A surface that mixes charged side chains with nonpolar ones poses a chemical problem: a binder must cover the greasy parts without stranding a charge away from water. Such a site, formed mostly by helices and strands, lies on our target, an integrase catalytic domain-containing protein from Lactobacillales. The binder is a nanobody. All structures and binding effects here are computed, not measured.

Target sequence: MIHRDFFAPMPNMKWHTDITEFHLNGEKLYLSPILDGCGGDIVSYSISRHPDMDLVMTMLDKAFVKETALNNCTFHTDQGCQYQSPQYQRALKLQGITQSMSRKGNSMDDDLMENFFGLLKTEMFYDQEYKYHSLQELTQAIKEYIEYYNEERIKSRLKGLTPKEYRNQASINPVF

Starting nanobody: EVQLVESGGGLVQAGGSLRLSCVASGIISSDAYLAWYRQPPGNERDWVATIILGLIRYADSVKGRFTVSRDNAKNTLYLQMNSLEPEDTATYYCWDDDRFIWGQGTLVTVSS

Predicted structure:
């Protein structure tokens, strides 16, 4: 029986991040989002041609200007080198965030991010690459998809709410 | 379409100062993520500084010497560069992360 322990009862208690790659006409584009474990909304994201520290730090900058009181937040990643860097770890520490890194094959929290990447790619990228004539067009489409996902996409698991609506409701009435 | 145009580059001697401007052709929202990057000759583009709302962050190599600011009324991002060193020689670009656009760049050459 699978537990619901990878979902959080309130927003900003469990965050997840990972990097995914898009391959378009011999070029590569990377997406690094933060997913909130409460309702699965995307808190922030960054997009770049380079899977470097700038990609991850841009994502964090965007999150930290809009989300406060993160001292009870656990931020989960794999063991990627970006997440092991002193720069990343110091940024989390300054916010009071507890860092969590999965061991090989050992965390169901990785499934939430992988499910989001799968959904995104299935709905706007796979078998649709011909629509994108540049990485800039792909970037814009990814941004539009994430806005749609957060604000308009209804999920049965969320009782007909969007991820953003569920997040807002859970802030007032946590799921115990 | 919104365009970004950098200016203020030029030749300067070590220890000198320059102020770069990045003017947007349209309105940039007050919460836009704006940044300066630079590309030294023959090298990759390096991050220099970021400004978003009340957050300002600098690369270690420029901290204490460079200051980023913005003037929302003029749709302009600034980079004040003081105590310039030859290793600061690069083409400087501004970046709007929300629109995913670069400016065309302005060359800064710091002579010894």
């Amino acid at each position: 029986m699978i537990h619901r322990d990878f979902f959080a009862p309130m927003p900003n208690m469990k965050w997840h991040t990972d990097i995914t790659e898009f391959h378009l006409n011999g070029e590569k584009l990377y997406l690094s989002p933060i997913l909130d474990g409460c309702g699965g909304d995307i808190v922030s994201y960054s997009i770049s041609r380079h899977p470097d520290m700038d990609l991850v730090m841009t994502m964090l900058d965007k999150a930290f200007v809009k989300e406060t009181a993160l001292n009870n937040c656990t931020f989960h990643t794999d063991q990627g080198c970006q997440y092991q860097s002193p720069q990343y770890q110091r940024a989390l520490k300054l916010q009071g965030i507890t860092q969590s890194m999965s061991r090989k094959g050992n965390s169901m929290d990785d499934d939430l991010m992988e499910n989001f990447f799968g959904l995104l790619k299935t709905e706007m990228f796979y078998d649709q690459e011909y629509k994108y004539h540049s990485l800039q067009e792909l970037t814009q489409a990814i941004k539009e998809y994430i806005e749609y996902y957060n604000e308009e996409r209804i999920k049965s698991r969320l009782k007909g709410l969007t991820p953003k609506e569920y997040r807002n409701q859970a802030s007032i009435n946590p799921v115990f | 379409e919104v365009q970004l145009v950098e200016s203020g580059g030029g030749l300067v001697q070590a220890g000198g100062s320059l102020r770069l401007s990045c003017v947007a052709s349209g309105i940039i929202s007050s919460d836009a993520y704006l940044a300066w990057y630079r590309q030294p000759p023959g090298n990759e583009r390096d991050w220099v500084a970021t400004i978003i709302l009340g957050l300002i962050r600098y690369a270690d190599s420029v901290k204490g010497r460079f200051t980023v600011s913005r003037d929302n009324a003029k749709n302009t991002l600034y980079l004040q560069m003081n105590s310039l060193e030859p290793e600061d020689t690069a083409t400087y670009y501004c970046w709007d992360d929300d629109r995913f656009i670069w400016g065309q760049g302005t060359l800064v050459t710091v002579s010894s």

Numbering runs sequentially along each chain and follows no antibody scheme. Every replacement is in the binder, and each design is compared with the best so far, called the working design.

## Design 1: position 50

Problem. T50, in the binder's CDR2 loop, only grazes target D61. What does T to K at position 50 do?

Solution. It is predicted to weaken binding, and no reliable pose emerges. Lysine could in principle pair with aspartate, but it may be too long for this spot.

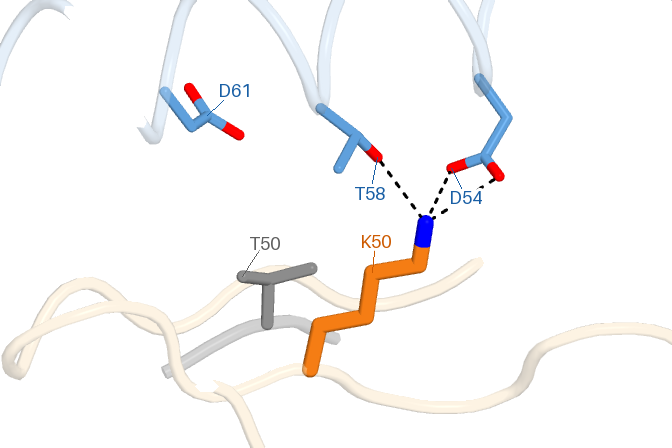
T to K at position 50 near target D54, T58 and D61, with the old side chain gray, the new one orange and target residues blue. Dashes in these pictures mark polar contacts in a single prediction; the text counts only contacts that most of the models share.

## Design 2: positions 54 and 56

Problem. Binder G54 and I56, in CDR2, make no lasting target contact. What follows from G to D at position 54 with I to L at position 56?

Solution. The pair is strongly favored by the calculation and enters the working design. Neither new residue holds a steady contact. Elsewhere, binder R57 now packs against target D61, binder R99 gains a backbone hydrogen bond to target Q136, and binder D97 loses its packing on target K62. An indirect effect on loop shape is plausible, but neither replacement can be credited alone.

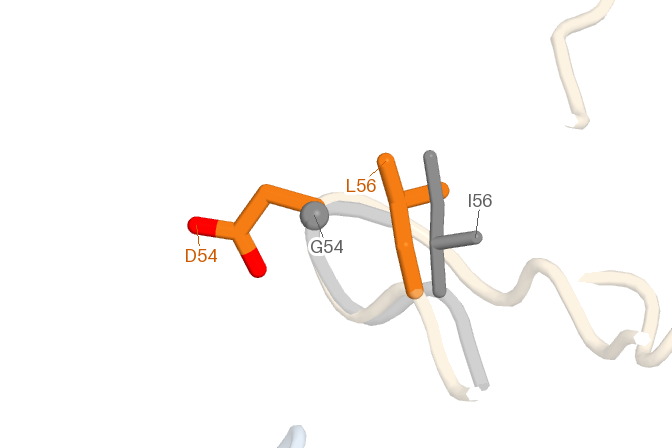
G to D at position 54 and I to L at position 56, with no target residue close enough to draw.

## Design 3: position 55

Problem. Binder L55, in CDR2, rests on target D61 and V65. How does L to W at position 55 fare?

Solution. This design is predicted to bind more tightly and becomes the working design. W55 keeps both contacts, reaches target F64 and hydrogen-bonds to D61. Its indole probably suits this mixed helical surface by offering a broad nonpolar face and an NH donor together.

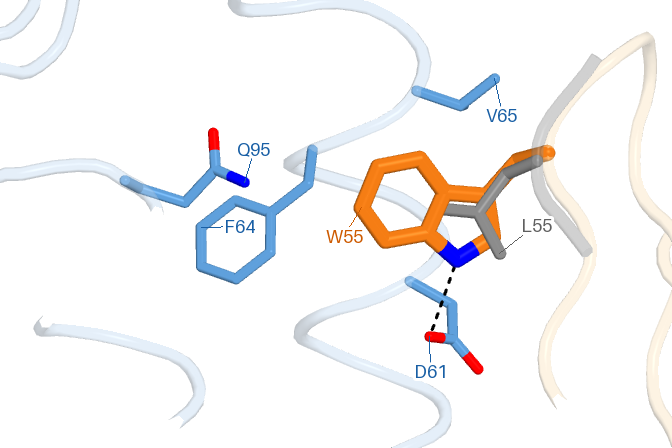
L to W at position 55, beside target D61, F64, V65 and Q95.

## Design 4: positions 33, 54 and 100

Problem. Binder Y33, in CDR1, hydrogen-bonds to target T58 and D61 and packs against them and K62. Binder D54 brushes target V65, while F100, in CDR3, covers target L29, I47, S48, R49 and T139. What happens with Y to W at position 33, D to P at position 54 and F to S at position 100?

Solution. Affinity is expected to fall sharply, and the pose is uncertain. Added bulk, a constrained backbone or the lost phenyl ring could each be responsible.

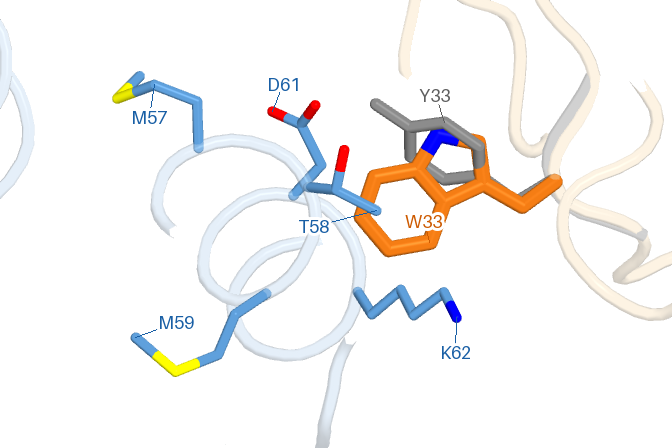
Y to W at position 33, laid onto the earlier pose near target T58, D61 and K62.

## Design 5: positions 53 and 101

Problem. Binder L53, in CDR2, lies against target V65, and I101, in CDR3, skims target Q136. What about L to W at position 53 with I to Q at position 101?

Solution. The calculation strongly disfavors the pair. W53 still meets V65, and Q101 has no stable contact. Such small contact changes do not explain the loss.

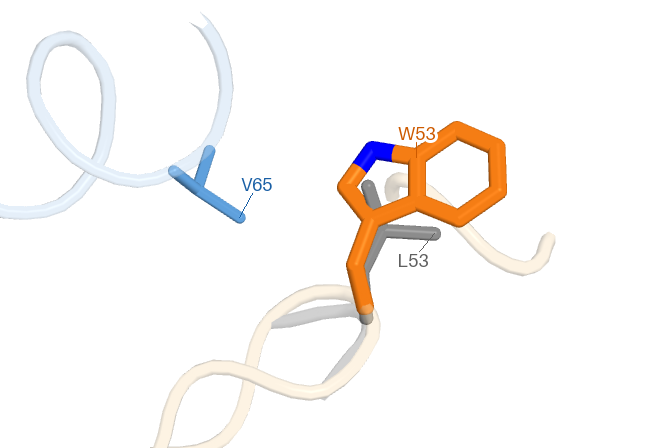
L to W at position 53, beside target V65.

## Design 6: position 100

Problem. Binder F100 spans target L29, I47, S48, R49 and T139. What is the effect of F to V at position 100?

Solution. Much weaker binding is predicted. V100 packs on target T139 and K143 and makes a backbone hydrogen bond to Q136, but leaves the strand residues. Binder D97 gains a salt bridge to target K143, while binder D98 and R99 lose their backbone hydrogen bonds. Valine seems too short to cover this patch.

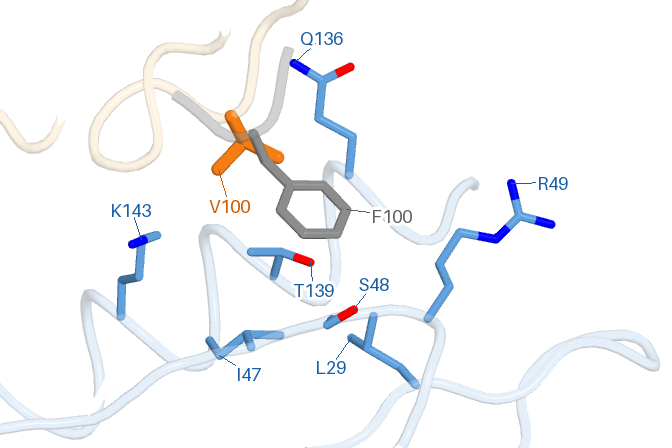
F to V at position 100, with target L29, I47, S48, R49, Q136, T139 and K143.

## Design 7: position 50

Problem. Binder T50 sits at the fringe of target D61. How does T to H at position 50 compare?

Solution. It is expected to reduce affinity greatly and yields no trustworthy pose. Taken with lysine, this suggests little room for a larger side chain.

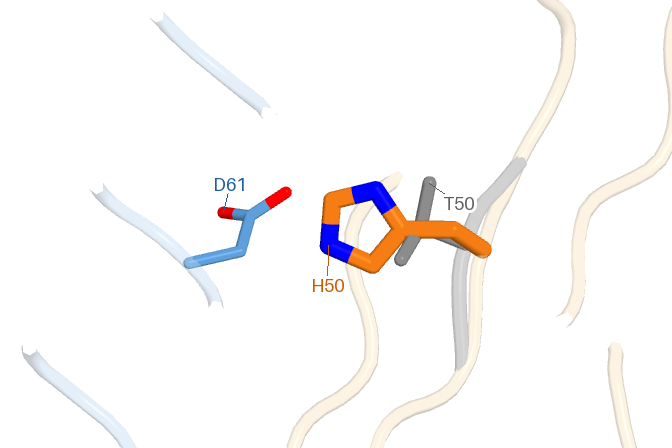
T to H at position 50, laid onto the earlier pose near target D61.

## Design 8: positions 33, 53 and 100

Problem. Binder Y33 meets target T58, D61 and K62, L53 meets target V65, and F100 covers the patch around target I47. What comes of Y to G at position 33, L to F at position 53 and F to L at position 100?

Solution. The design is predicted to bind far more weakly, with no dependable pose. Removing rings from both ends of the interface may cost too much packing, though the individual effects are unresolved.

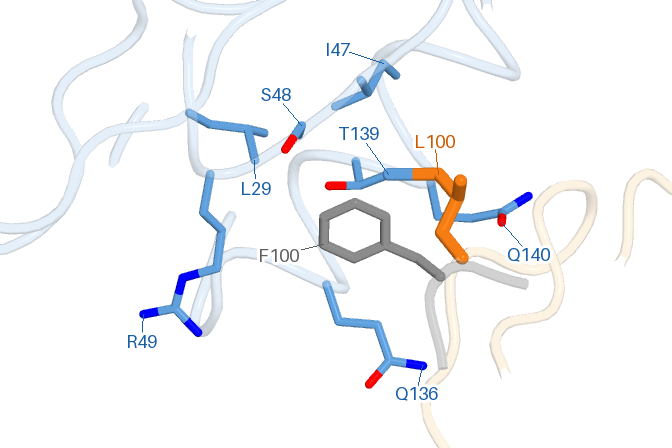
F to L at position 100, near target L29, I47, S48, R49 and T139.

## Design 9: position 52

Problem. Binder I52, in CDR2, nestles against target K62 and V65. What does I to W at position 52 do?

Solution. It is heavily disfavored by the calculation, which settles on no convincing pose. The indole probably crowds the target helix.

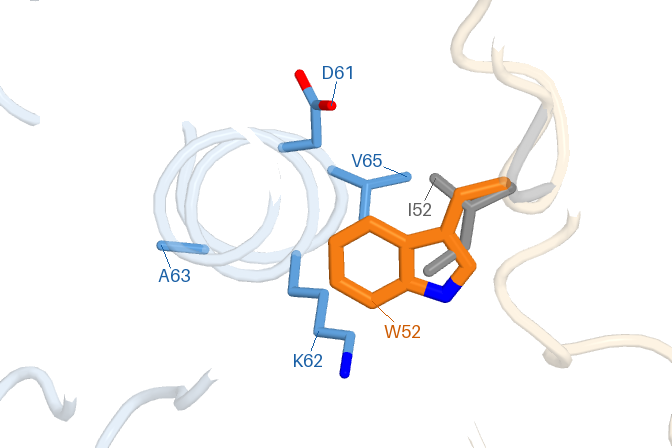
I to W at position 52, laid onto the earlier pose near target D61, K62, A63 and V65.

## Design 10: position 52

Problem. With binder I52 still against target K62 and V65, how does I to F at position 52 fare?

Solution. This replacement is predicted to weaken binding greatly. F52 keeps both contacts, but neighboring binder L53 loses target V65. The site appears to prefer a compact aliphatic side chain to either ring.

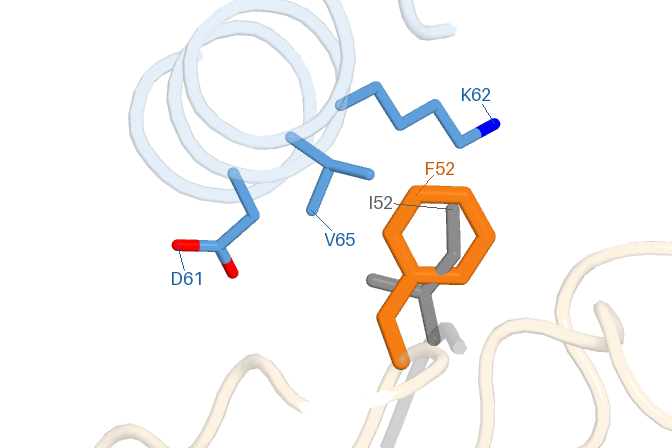
I to F at position 52, beside target D61, K62 and V65.

## Design 11: positions 33, 99 and 100

Problem. Binder Y33 hydrogen-bonds to target T58 and D61, R99 in CDR3 has a backbone hydrogen bond to target Q136, and F100 covers the I47 patch. What follows from Y to Q at position 33, R to N at position 99 and F to Y at position 100?

Solution. A large drop in affinity is expected. With no reliable pose and no replacement tested alone, the cause remains open.

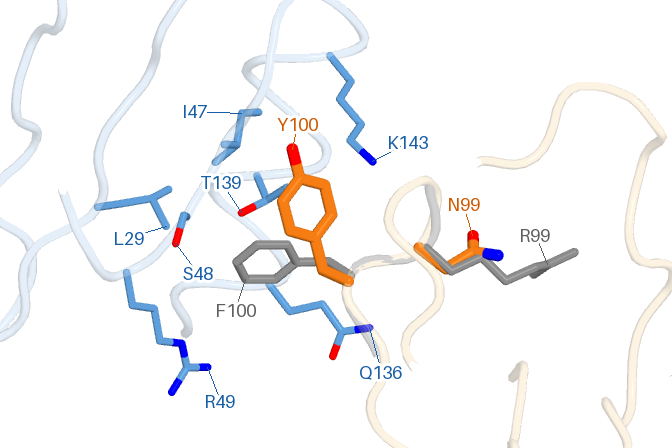
F to Y at position 100 and R to N at position 99, laid onto the earlier pose near target I47, Q136 and T139.

## Design 12: positions 54 and 55

Problem. Binder D54 brushes target V65, and W55 engages target D61, F64 and V65. What happens with D to G at position 54 and W to L at position 55?

Solution. The calculation strongly disfavors this return to the starting residues. G54 has no steady contact, and L55 gives up F64 and the hydrogen bond to D61. That agrees with design 3, and the more flexible glycine may add to the cost.

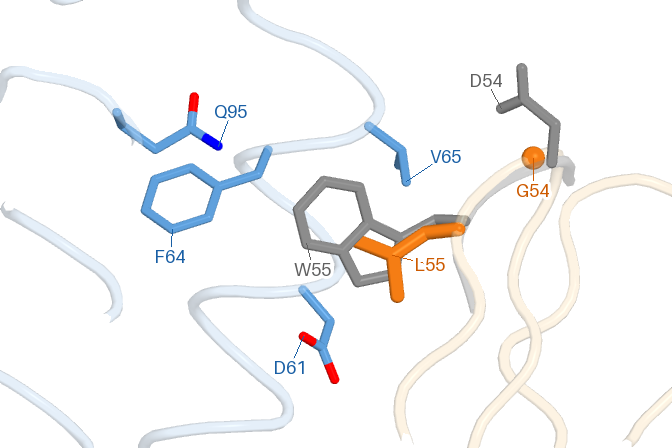
W to L at position 55 and D to G at position 54, near target D61, F64 and V65.

## Design 13: positions 33, 99 and 100

Problem. Binder Y33 lies on target T58, D61 and K62, R99 bonds to target Q136, and F100 covers the I47 patch. What about Y to L at position 33, R to L at position 99 and F to W at position 100?

Solution. The combination is predicted to strengthen binding and becomes the working design. L33 packs on T58 and K62 without tyrosine's hydrogen bonds, and L99 keeps the backbone bond to Q136. W100 gives up target R49, adds L135 and Q136, and hydrogen-bonds to the I47 backbone. Binder framework residue Y37 now packs against and hydrogen-bonds to target D54. The indole's reach and donor plausibly help, but the credit is shared.

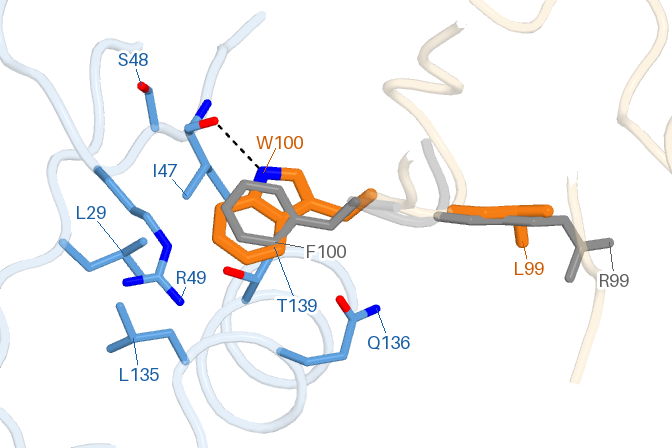
F to W at position 100 and R to L at position 99, near target L29, I47, S48, L135, Q136 and T139.

## Design 14: positions 53, 99 and 100

Problem. Binder L53 touches target V65, L99 bonds to target Q136, and W100 reaches from target I47 to L135. What results from L to G at position 53, L to T at position 99 and W to F at position 100?

Solution. Far weaker binding is predicted. G53 loses V65, T99 only grazes Q136, and F100 retains just target T139. Binder I52 picks up target D61, but binder Y37 loses its hydrogen bond. The losses in both loops probably add up.

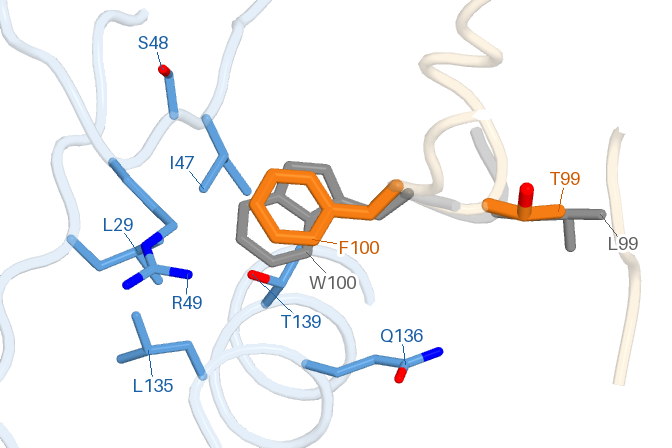
W to F at position 100 and L to T at position 99, near target I47, L135, Q136 and T139.

## Design 15: position 100

Problem. Binder W100 packs on target L29, I47, S48, L135, Q136 and T139. What does W to S at position 100 do?

Solution. It is expected to reduce affinity. S100 makes a backbone hydrogen bond to Q136 and a hydrogen bond to target K143, but the packing and the bond to I47 vanish. As with valine, new polar contacts apparently cannot make up for a large ring.

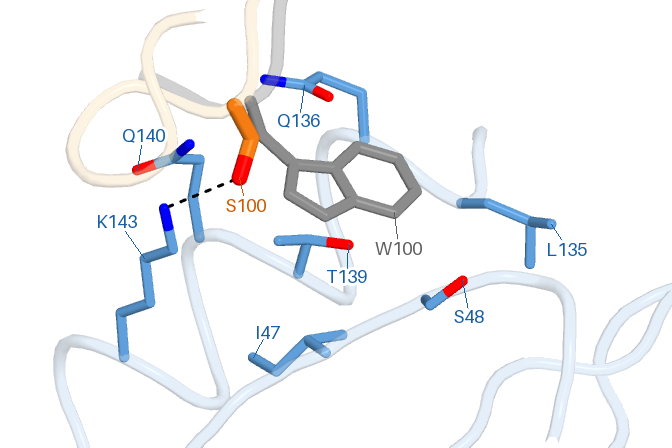
W to S at position 100, near target I47, L135, Q136, T139 and K143.

## Design 16: positions 33 and 99

Problem. Binder L33 rests on target T58 and K62, and L99 has its backbone bond to target Q136. How does L to F at position 33 fare with L to F at position 99?

Solution. The pair is predicted to bind much more weakly. F33 keeps leucine's contacts, while F99 only skims Q136. The lost bond may contribute, but contacts alone hardly explain so large a change.

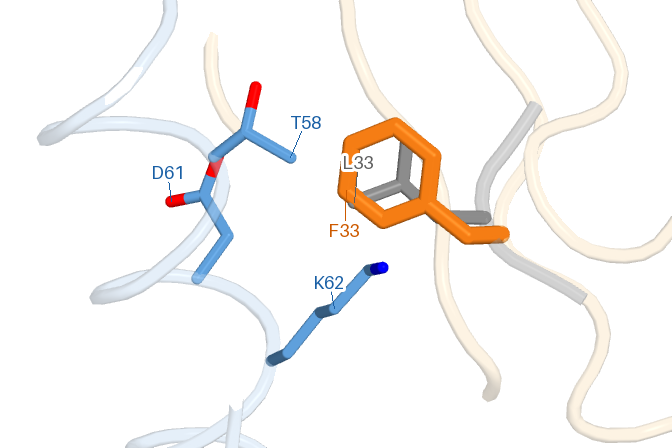
L to F at position 33, beside target T58, D61 and K62.

## Design 17: positions 54 and 55

Problem. Binder D54 lightly touches target V65, while W55 hydrogen-bonds to target D61 and covers F64 and V65. What comes of D to W at position 54 with W to E at position 55?

Solution. This design is strongly disfavored by the calculation. Both new residues pack on V65, and binder I52 gains target D61, but position 55 loses D61 and F64. Glutamate may be repelled by D61, and a tryptophan next door does not appear to compensate.

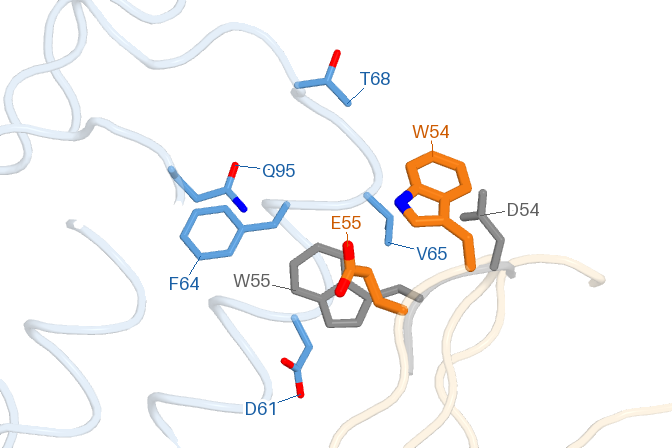
W to E at position 55 and D to W at position 54, near target D61, F64 and V65.

## The resulting design

Design 13 is the best overall, carrying L33, D54, W55, L56, L99 and W100 as replacements. It is predicted to bind far more tightly than the starting nanobody, with a confidently modelled interface.

Final sequence: EVQLVESGGGLVQAGGSLRLSCVASGIISSDALLAWYRQPPGNERDWVATIILDWLRYADSVKGRFTVSRDNAKNTLYLQMNSLEPEDTATYYCWDDDLWIWGQGTLVTVSS

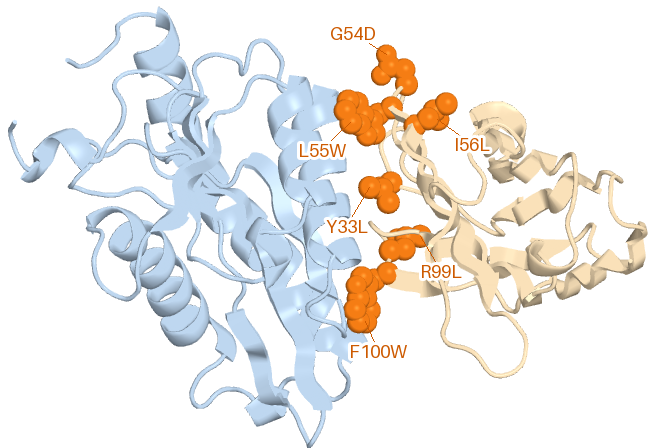
The whole final complex, with the target pale blue, the binder pale orange and side chains that differ from the start as orange spheres.

## What this target wants

The predictions favor large aromatic side chains that can also donate a hydrogen bond at two binder positions. W55 covers target F64 and V65 while bonding to D61, and W100 fills the patch around target L29, I47, L135 and T139 while bonding to the I47 backbone.

Aliphatic binder residues L33, I52 and L53 pack along the target helix bearing T58, K62 and V65. Binder R57 and D97 form salt bridges with target D61 and K62, respectively, and binder Y37 bonds to target D54. Backbone hydrogen bonds link binder D97 and D98 to target K143, and binder L99 to target Q136, although replacing L99 can cost that bond. Binder D54 and L56 are favored as a pair despite making little contact.

The calculations argue against lysine or histidine at binder position 50, aromatic rings at 52 and small side chains at 100. Glutamate at 55, near target D61, also looks unsuitable, though it appears only alongside another replacement.